# Interface edits in a minibinder against an ArsR family transcriptional regulator

Target, an ArsR family transcriptional regulator: MVDLRVIDDPASAEVALDPVRSRLLSELRTPASASTLAGRVGLPRQKVNYHLRKLEVHGLVRVDSKRRWGGLTERRLVATASSYVVSPGALGPAAPPDDPARGMDRLSAGYLVALAARVVREVGQLLRKSEELGKRLATLSIDTEVRFRSAQDRAAFSSELTAAVAALVARYHDESAPGGRRHRLMIGAYPTPTSPTTTETKAKETT

Starting binder: SSLIIVVFIYRRGGKLYMDVVFPPDVEYSEELERLSEKIVRFIGSEYLTEEEKKRVEINVFLNGKYYPLDIFKSN

Predicted starting complex, target first:
Amino acid sequence: MVDLRVIDDPASAEVALDPVRSRLLSELRTPASASTLAGRVGLPRQKVNYHLRKLEVHGLVRVDSKRRWGGLTERRLVATASSYVVSPGALGPAAPPDDPARGMDRLSAGYLVALAARVVREVGQLLRKSEELGKRLATLSIDTEVRFRSAQDRAAFSSELTAAVAALVARYHDESAPGGRRHRLMIGAYPTPTSPTTTETKAKETT
Amino acid sequence: SSLIIVVFIYRRGGKLYMDVVFPPDVEYSEELERLSEKIVRFIGSEYLTEEEKKRVEINVFLNGKYYPLDIFKSN
């Protein structure tokens, strides 16, 4: 019987879906210390301890055993379940809408993180399968950015993009198409982080 | 290895969907099929009405393929 834990809160879902923490959970099917895990995942022990602490606070790992070693305590951790299910409730406050125009504005940043994880999982599996068969995987990638002058312009952009996508889907989608294959379309936009080097260069220019 | 499985429930074109998404590198097995059915029954009881269970299209994404499940439908 597979031991199963349901994750039904957004904070725990974000913790579990992080790429580093997901890998640590995978390694913790068997008990391990932070030192052992650091070697396995190729990260500094302090970074691993940070991630393990977040996993422990959210109940995704637990202490399996402790060992004293010359005045220090070594903790061995283990995953609390063999399988975890991120439930629909953990993906955000809004239920999926039955009106696409209304519902797209309600999706949380946690939902965007879950969509990104889904893309990695689904495309990764498809790519391996296509390589095994000697076939190409047809994809479309759009990687661009836009600078908005106001929050009002950002909202208008989102509304116009939503409408354009809906119109394209309505024009091309055909449930009855013989031999047709469904494609998943996901679109996300988020603020890009600023670089400390960019900030330093700008300060020098003003002096 | 620990499995992190993500369940999405959404509407599209008036239809109701539940997608059960497994991580990469997970091969099909009878144990995973039973796990998928357990997940669908639990999530269905928590998030779907009895009428929605009759209408929902359930798919499991595993090892690059979609596998339908129709465990709520009656003969």
């Amino acid at each position: 019987m597979v031991d199963l834990r349901v994750i039904d809160d957004p904070a725990s879902a974000e913790v579990a879906l992080d790429p580093v923490r997901s890998r640590l959970l995978s390694e913790l099917r068997t008990p391990a210390s932070a030192s052992t895990l650091a070697g396995r995942v190729g990260l500094p022990r302090q970074k691993v301890n940070y991630h393990l602490r977040k996993l422990e606070v959210h109940g995704l790992v637990r202490v399996d055993s402790k060992r004293r070693w010359g005045g220090l305590t070594e903790r061995r951790l283990v995953a609390t379940a063999s399988s975890y299910v991120v439930s629909p409730g953990a993906l955000g406050p809004a239920a999926p809408p039955d009106d696409p125009a209304r519902g797209m504005d309600r999706l949380s940043a946690g939902y965007l993180v879950a969509l990104a994880a889904r893309v990695v999982r689904e495309v990764g599996q498809l790519l391996r399968k296509s390589e095994e068969l000697g076939k190409r995987l047809a994809t479309l990638s759009i990687d661009t950015e836009v600078r908005f002058r106001s929050a009002q312009d950002r909202a208008a952009f989102s509304s116009e993009l939503t409408a354009a996508v809906a119109a394209l889907v309505a024009r091309y989608h055909d449930e009855s198409a013989p031999g047709g294959r469904r494609h998943r379309l996901m679109i996300g936009a988020y603020p890009t982080p600023t670089s400390p080097t960019t900030t330093e260069t700008k300060a020098k220019e003003t002096t | 290895s620990s499995l992190i499985i993500v369940v999405f429930i959404y509407r599209r074109g008036g239809k109701l969907y539940m997608d059960v998404v497994f991580p990469p590198d997970v091969e099909y097995s009878e144990e995973l099929e039973r796990l998928s059915e357990k997940i669908v029954r639990f999530i269905g009881s928590e998030y779907l009405t009895e009428e929605e269970k009759k209408r929902v299209e359930i798919n499991v994404f595993l090892n690059g393929k979609y596998y339908p499940l129709d465990i709520f439908k009656s003969n």

All structures and binding effects described here were computed, so experiments might show otherwise.

## I39S

I39S, in the binder's first helix, was predicted to leave binding essentially unchanged and was not kept. Ile39 had rested against target Leu4 and Val85, whereas serine reached only Val85. The binder shifted and its Arg34 formed a salt bridge with target Asp3, which may have helped offset the lost packing.

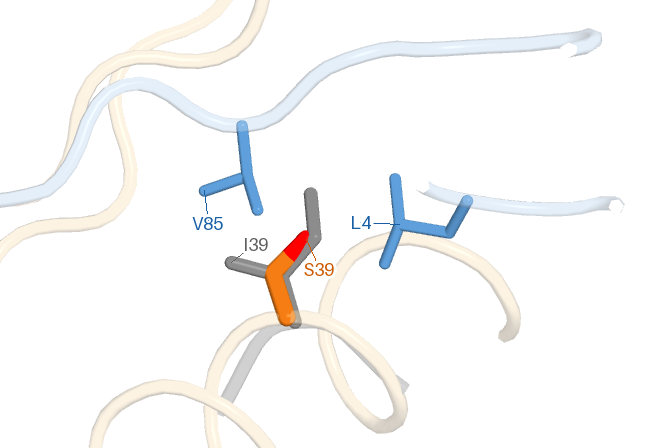
I39S near target Leu4 and Val85, with the old side chain (gray) overlaid on the new pose, the new side chain in orange and target residues in blue. Each close-up shows one of several predicted models, with close polar atoms joined by dashes; the text goes by what most predictions agree on, which may be fewer bonds.

## S1R and I39V

Combining S1R with I39V had little expected effect on affinity, and the parent stood. At the binder's N terminus, arginine turned a glancing contact with target Ser26 into a hydrogen bond. Val39 preserved the packing against target Leu4 and Val85, but the pose moved and binder Phe8 lost target Tyr111 and Ala114.

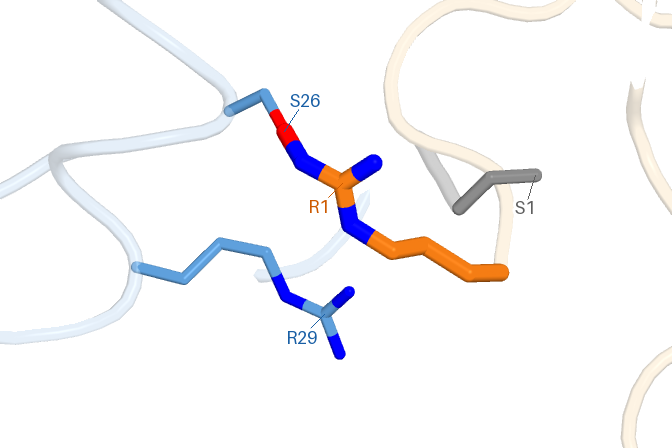
S1R beside target Ser26 and Arg29.

## F8V and D19I

The mutant carrying F8V and D19I, in the first and second strands, was predicted to bind about as well as the parent and was set aside. Binder Phe8 had contacted target Leu91, Tyr111, Ala114, Leu115 and Arg118; in a shifted pose, valine met only Leu107. Ile19 gave up the aspartate's salt bridges to target Arg118 and Arg184. The contacts did not explain why these losses were tolerated.

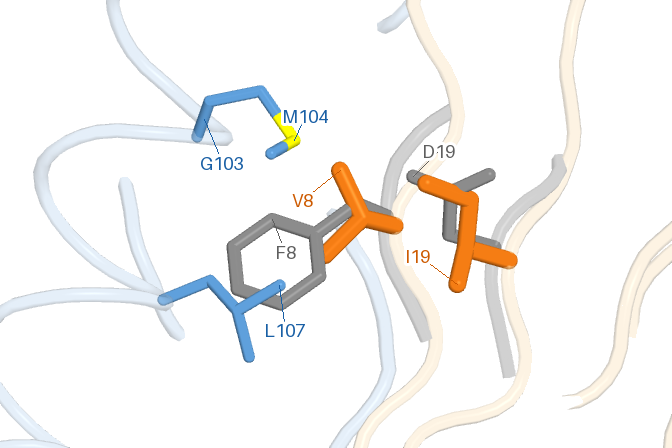
F8V and D19I with target Gly103, Met104 and Leu107.

## S1R and F8Y

Together, S1R and F8Y were predicted to improve binding, and this mutant became the parent. The backbone of binder Arg1 formed a hydrogen bond with target Arg29. As the pose shifted, Tyr8 kept target Leu91 but exchanged the phenylalanine's other partners for Ala95, Pro96 and Pro97. Aromatic rings often pack well against proline, although neither edit was tested alone.

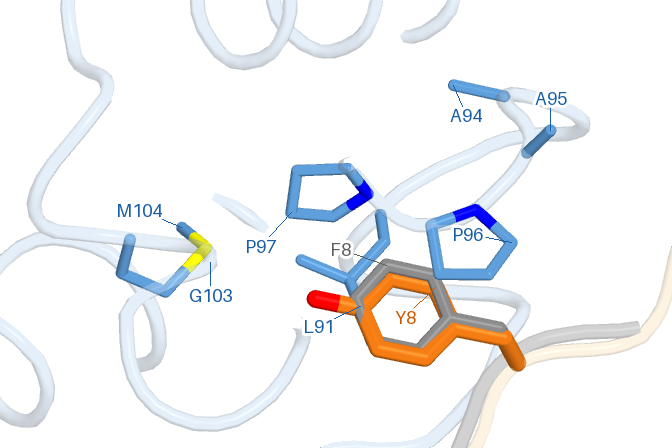
F8Y among target Leu91, Ala95, Pro96 and Pro97.

## I39Y

I39Y was expected to reduce affinity sharply and was discarded. The complex could not be modelled reliably, leaving the tyrosine's contacts unknown. A bulky ring with a polar tip may have fitted poorly where binder Ile39 had met target Leu4 and Val85.

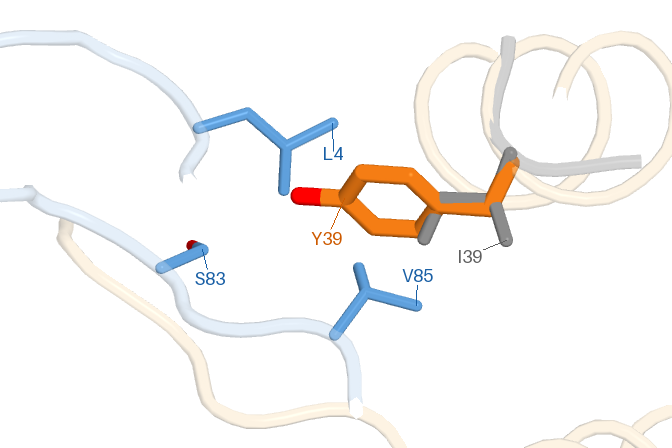
I39Y superimposed on the parent's pose, with target Leu4, Ser83 and Val85.

## L3A and F61E

L3A with F61E was predicted to impair binding, so neither was retained. Binder Leu3 had made backbone hydrogen bonds with target Ser82 and Tyr84; in the altered pose, alanine paired only with Tyr84. In the third strand, Phe61 had lain against target Pro100 and Ala101, whereas glutamate sat near the similarly charged Glu122. Weaker strand pairing, lost packing or repulsion could each have contributed.

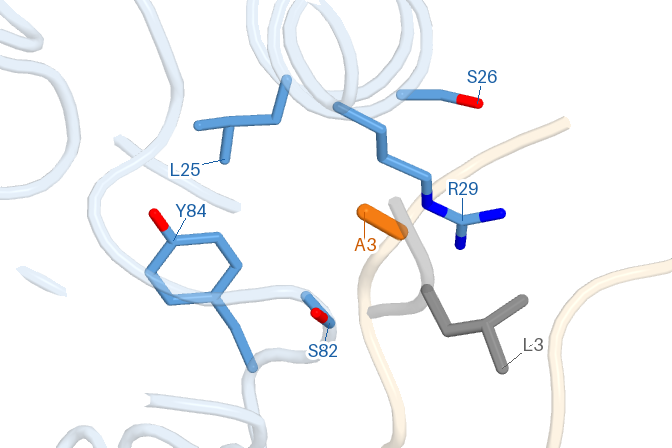
L3A near target Leu25, Ser26, Arg29, Ser82 and Tyr84.

## Y47R

The helix edit Y47R was expected to reduce affinity, and the parent was kept. Binder Tyr47 had covered target Ser87, Pro88 and Gly89, hydrogen bonding to Ser87 and the Gly89 backbone. Arginine held only the Pro88 contact, suggesting that a flexible chain could not replace a flat ring with a well-placed hydroxyl.

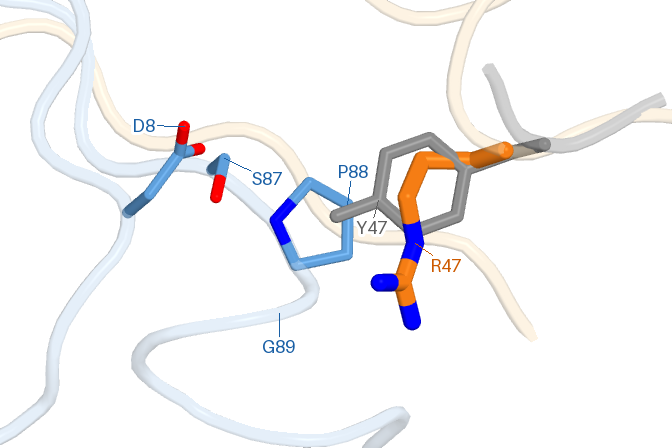
Y47R with target Asp8, Ser87, Pro88 and Gly89.

## Y66R

Y66R, in the fourth strand, was expected to enhance affinity and was carried forward. Tyrosine had only grazed target Pro100, and arginine found no lasting partner, so the effect was probably indirect. Elsewhere, binder Tyr8 gained a hydrogen bond to the backbone of target Gly110, and binder Val21 settled against target Arg106.

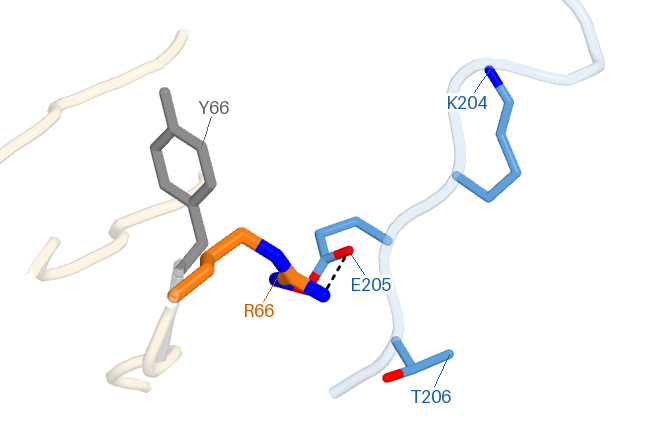
Y66R with target Lys204, Glu205 and Thr206.

## S2I

Binding was predicted to improve with S2I, which joined the parent. In the binder's N-terminal loop, Ser2 had only skimmed the target. Isoleucine nestled against target Leu25, Ser26, Arg29, Ala79, Ser82 and Tyr84, apparently filling a partly hydrophobic hollow for which serine was too small and polar.

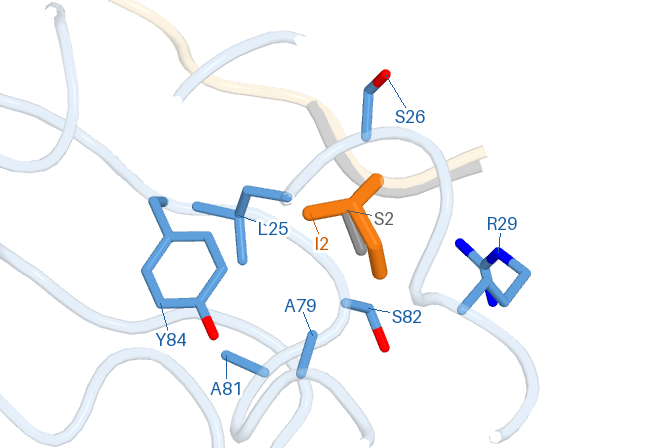
S2I among target Leu25, Ser26, Arg29, Ala79, Ser82 and Tyr84.

## R1H and Y47I

The mutant with R1H and Y47I was predicted to impair binding severely and was dropped. Binder His1 formed hydrogen bonds with target Ser26 and Arg29, which the parent's arginine had only brushed. Ile47 kept target Pro88 but lost the tyrosine's hydrogen bonds, and salt bridges to target Asp98 and Arg106 also disappeared. The similarity to Y47R pointed toward position 47, without excluding a cost from histidine.

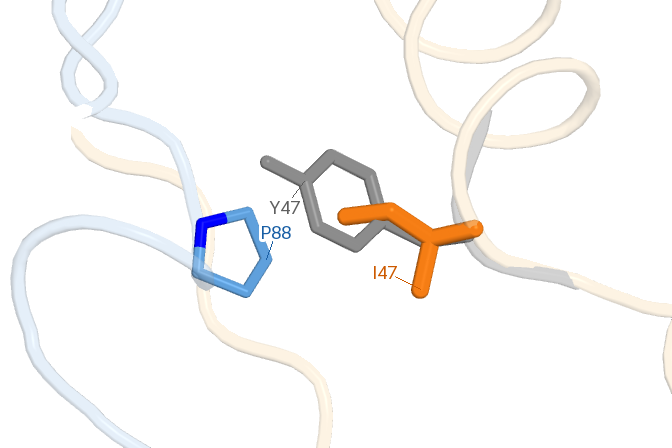
Y47I beside target Pro88.

## V6L and F42R

V6L and F42R were jointly expected to enhance affinity, and both were adopted. In the first strand, leucine kept the valine's contacts with target Val86 and Leu107 and also reached Leu17, plausibly filling more hydrophobic space. In the helix, Arg42 lay against target Val6 as phenylalanine had, while binder Lys38 and Ile43 gained packing against target Leu4 and Val6, respectively. The contributions of the two edits could not be separated.

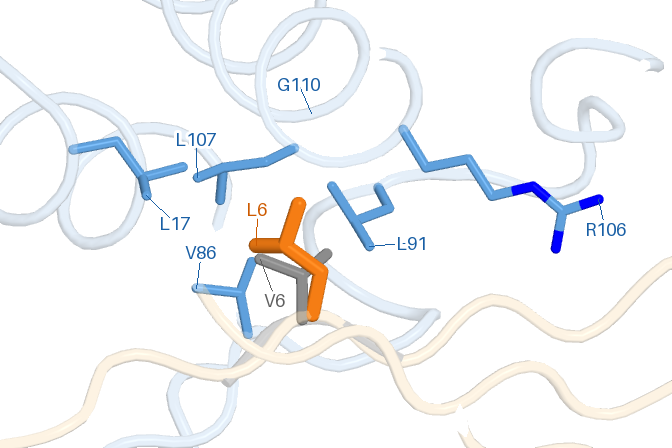
V6L among target Leu17, Val86, Leu91 and Leu107.

## I2Q and G64Y

Pairing I2Q with G64Y was expected to reduce affinity greatly, leaving the parent in place. Binder Gln2 retained most of the isoleucine's partners and hydrogen bonded to the backbone of target Ala81 and Ser82, but lost Ala79. Tyr64 made no stable contact where the loop glycine had lightly touched target Ala101 to Gly103, and the pose shifted. Burying a polar amide or replacing a flexible glycine may have outweighed the new bonds.

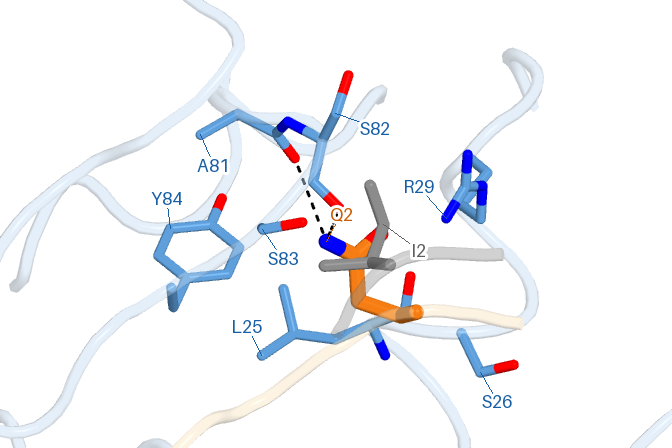
I2Q with target Leu25, Ser26, Arg29, Ala81, Ser82 and Tyr84.

## D19T

Predicted binding hardly changed with D19T, which was not adopted. Binder Asp19 had formed a salt bridge with target Arg106, while threonine leaned against target Pro96 instead. As with the mutant containing D19I, a negative charge here appeared dispensable.

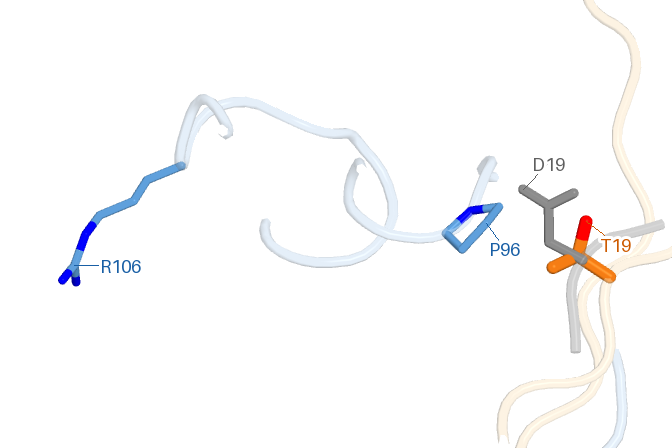
D19T near target Pro96 and Arg106.

## L6M and G64D

L6M plus G64D was predicted to impair binding and was rejected. Binder Met6 kept target Leu17 and Val86 but traded Leu107 for Leu91. Asp64 pressed against target Ala101, which glycine had scarcely reached. Methionine's flexibility or loss of the loop glycine might have been responsible, but the contacts did not settle this.

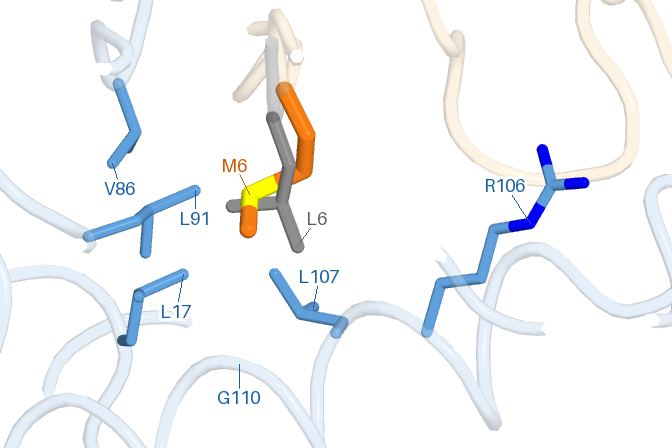
L6M among target Leu17, Val86, Leu91 and Leu107.

## I39F

Affinity was expected to fall with I39F, so isoleucine stayed. Phenylalanine still touched target Leu4 and Val85, but neighboring binder Lys38 lost its contact with target Leu4. Since smaller residues had been tolerated and both aromatics were disfavored, space at this position was probably limited.

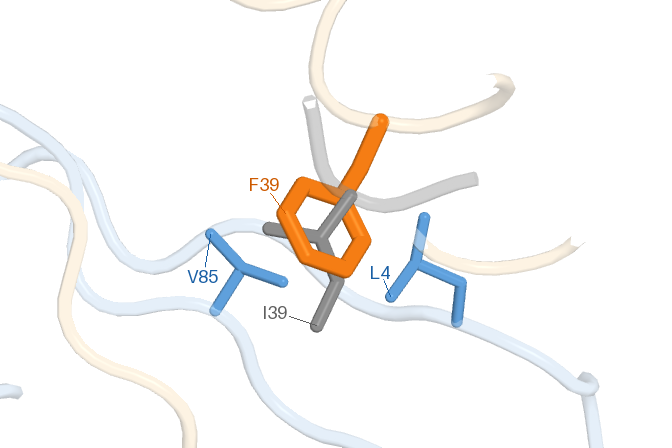
I39F beside target Leu4 and Val85.

## S1R, S2I, V6L, F8Y, F42R and Y66R combined

The best design carried these six edits and was predicted to bind far better than the starting binder.

Final binder: RILIILVYIYRRGGKLYMDVVFPPDVEYSEELERLSEKIVRRIGSEYLTEEEKKRVEINVFLNGKRYPLDIFKSN

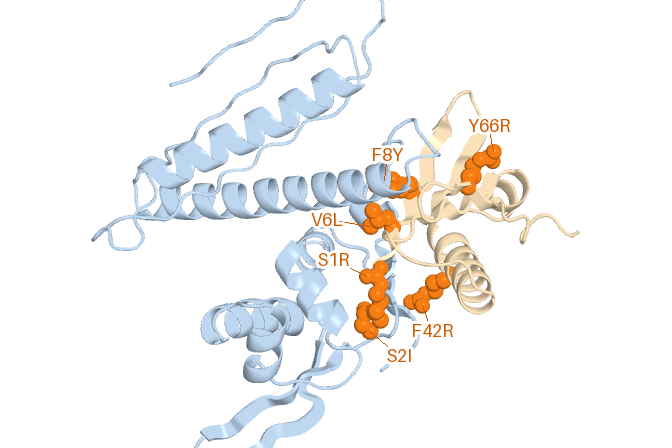
The final complex, with the target in pale blue, the binder in pale orange and side chains that differ from the start as orange spheres.

The predictions favored a binder whose first strand paired with the backbone of target Tyr84 and Val86 through positions 3, 5 and 7. Around that pairing, they favored a branched hydrophobic residue at binder position 2, facing target Leu25, Ala79 and Tyr84, and tyrosine at position 47, packing and hydrogen bonding along target Ser87 to Gly89. Leucine at binder position 6 suited target Leu17, Val86 and Leu107, and tyrosine at position 8 suited target Leu91 and Pro96, though each arrived alongside another edit. Arginine was preferred at binder position 66 despite having no steady partner, and position 19 tolerated uncharged residues.

The predictions argued against aromatic bulk at binder position 39, where a compact aliphatic side chain sufficed, and against replacing Tyr47. Less certainly, because the evidence came from paired edits, they also disfavored glutamine at position 2, methionine at position 6, and replacing binder Leu3, Phe61 or Gly64.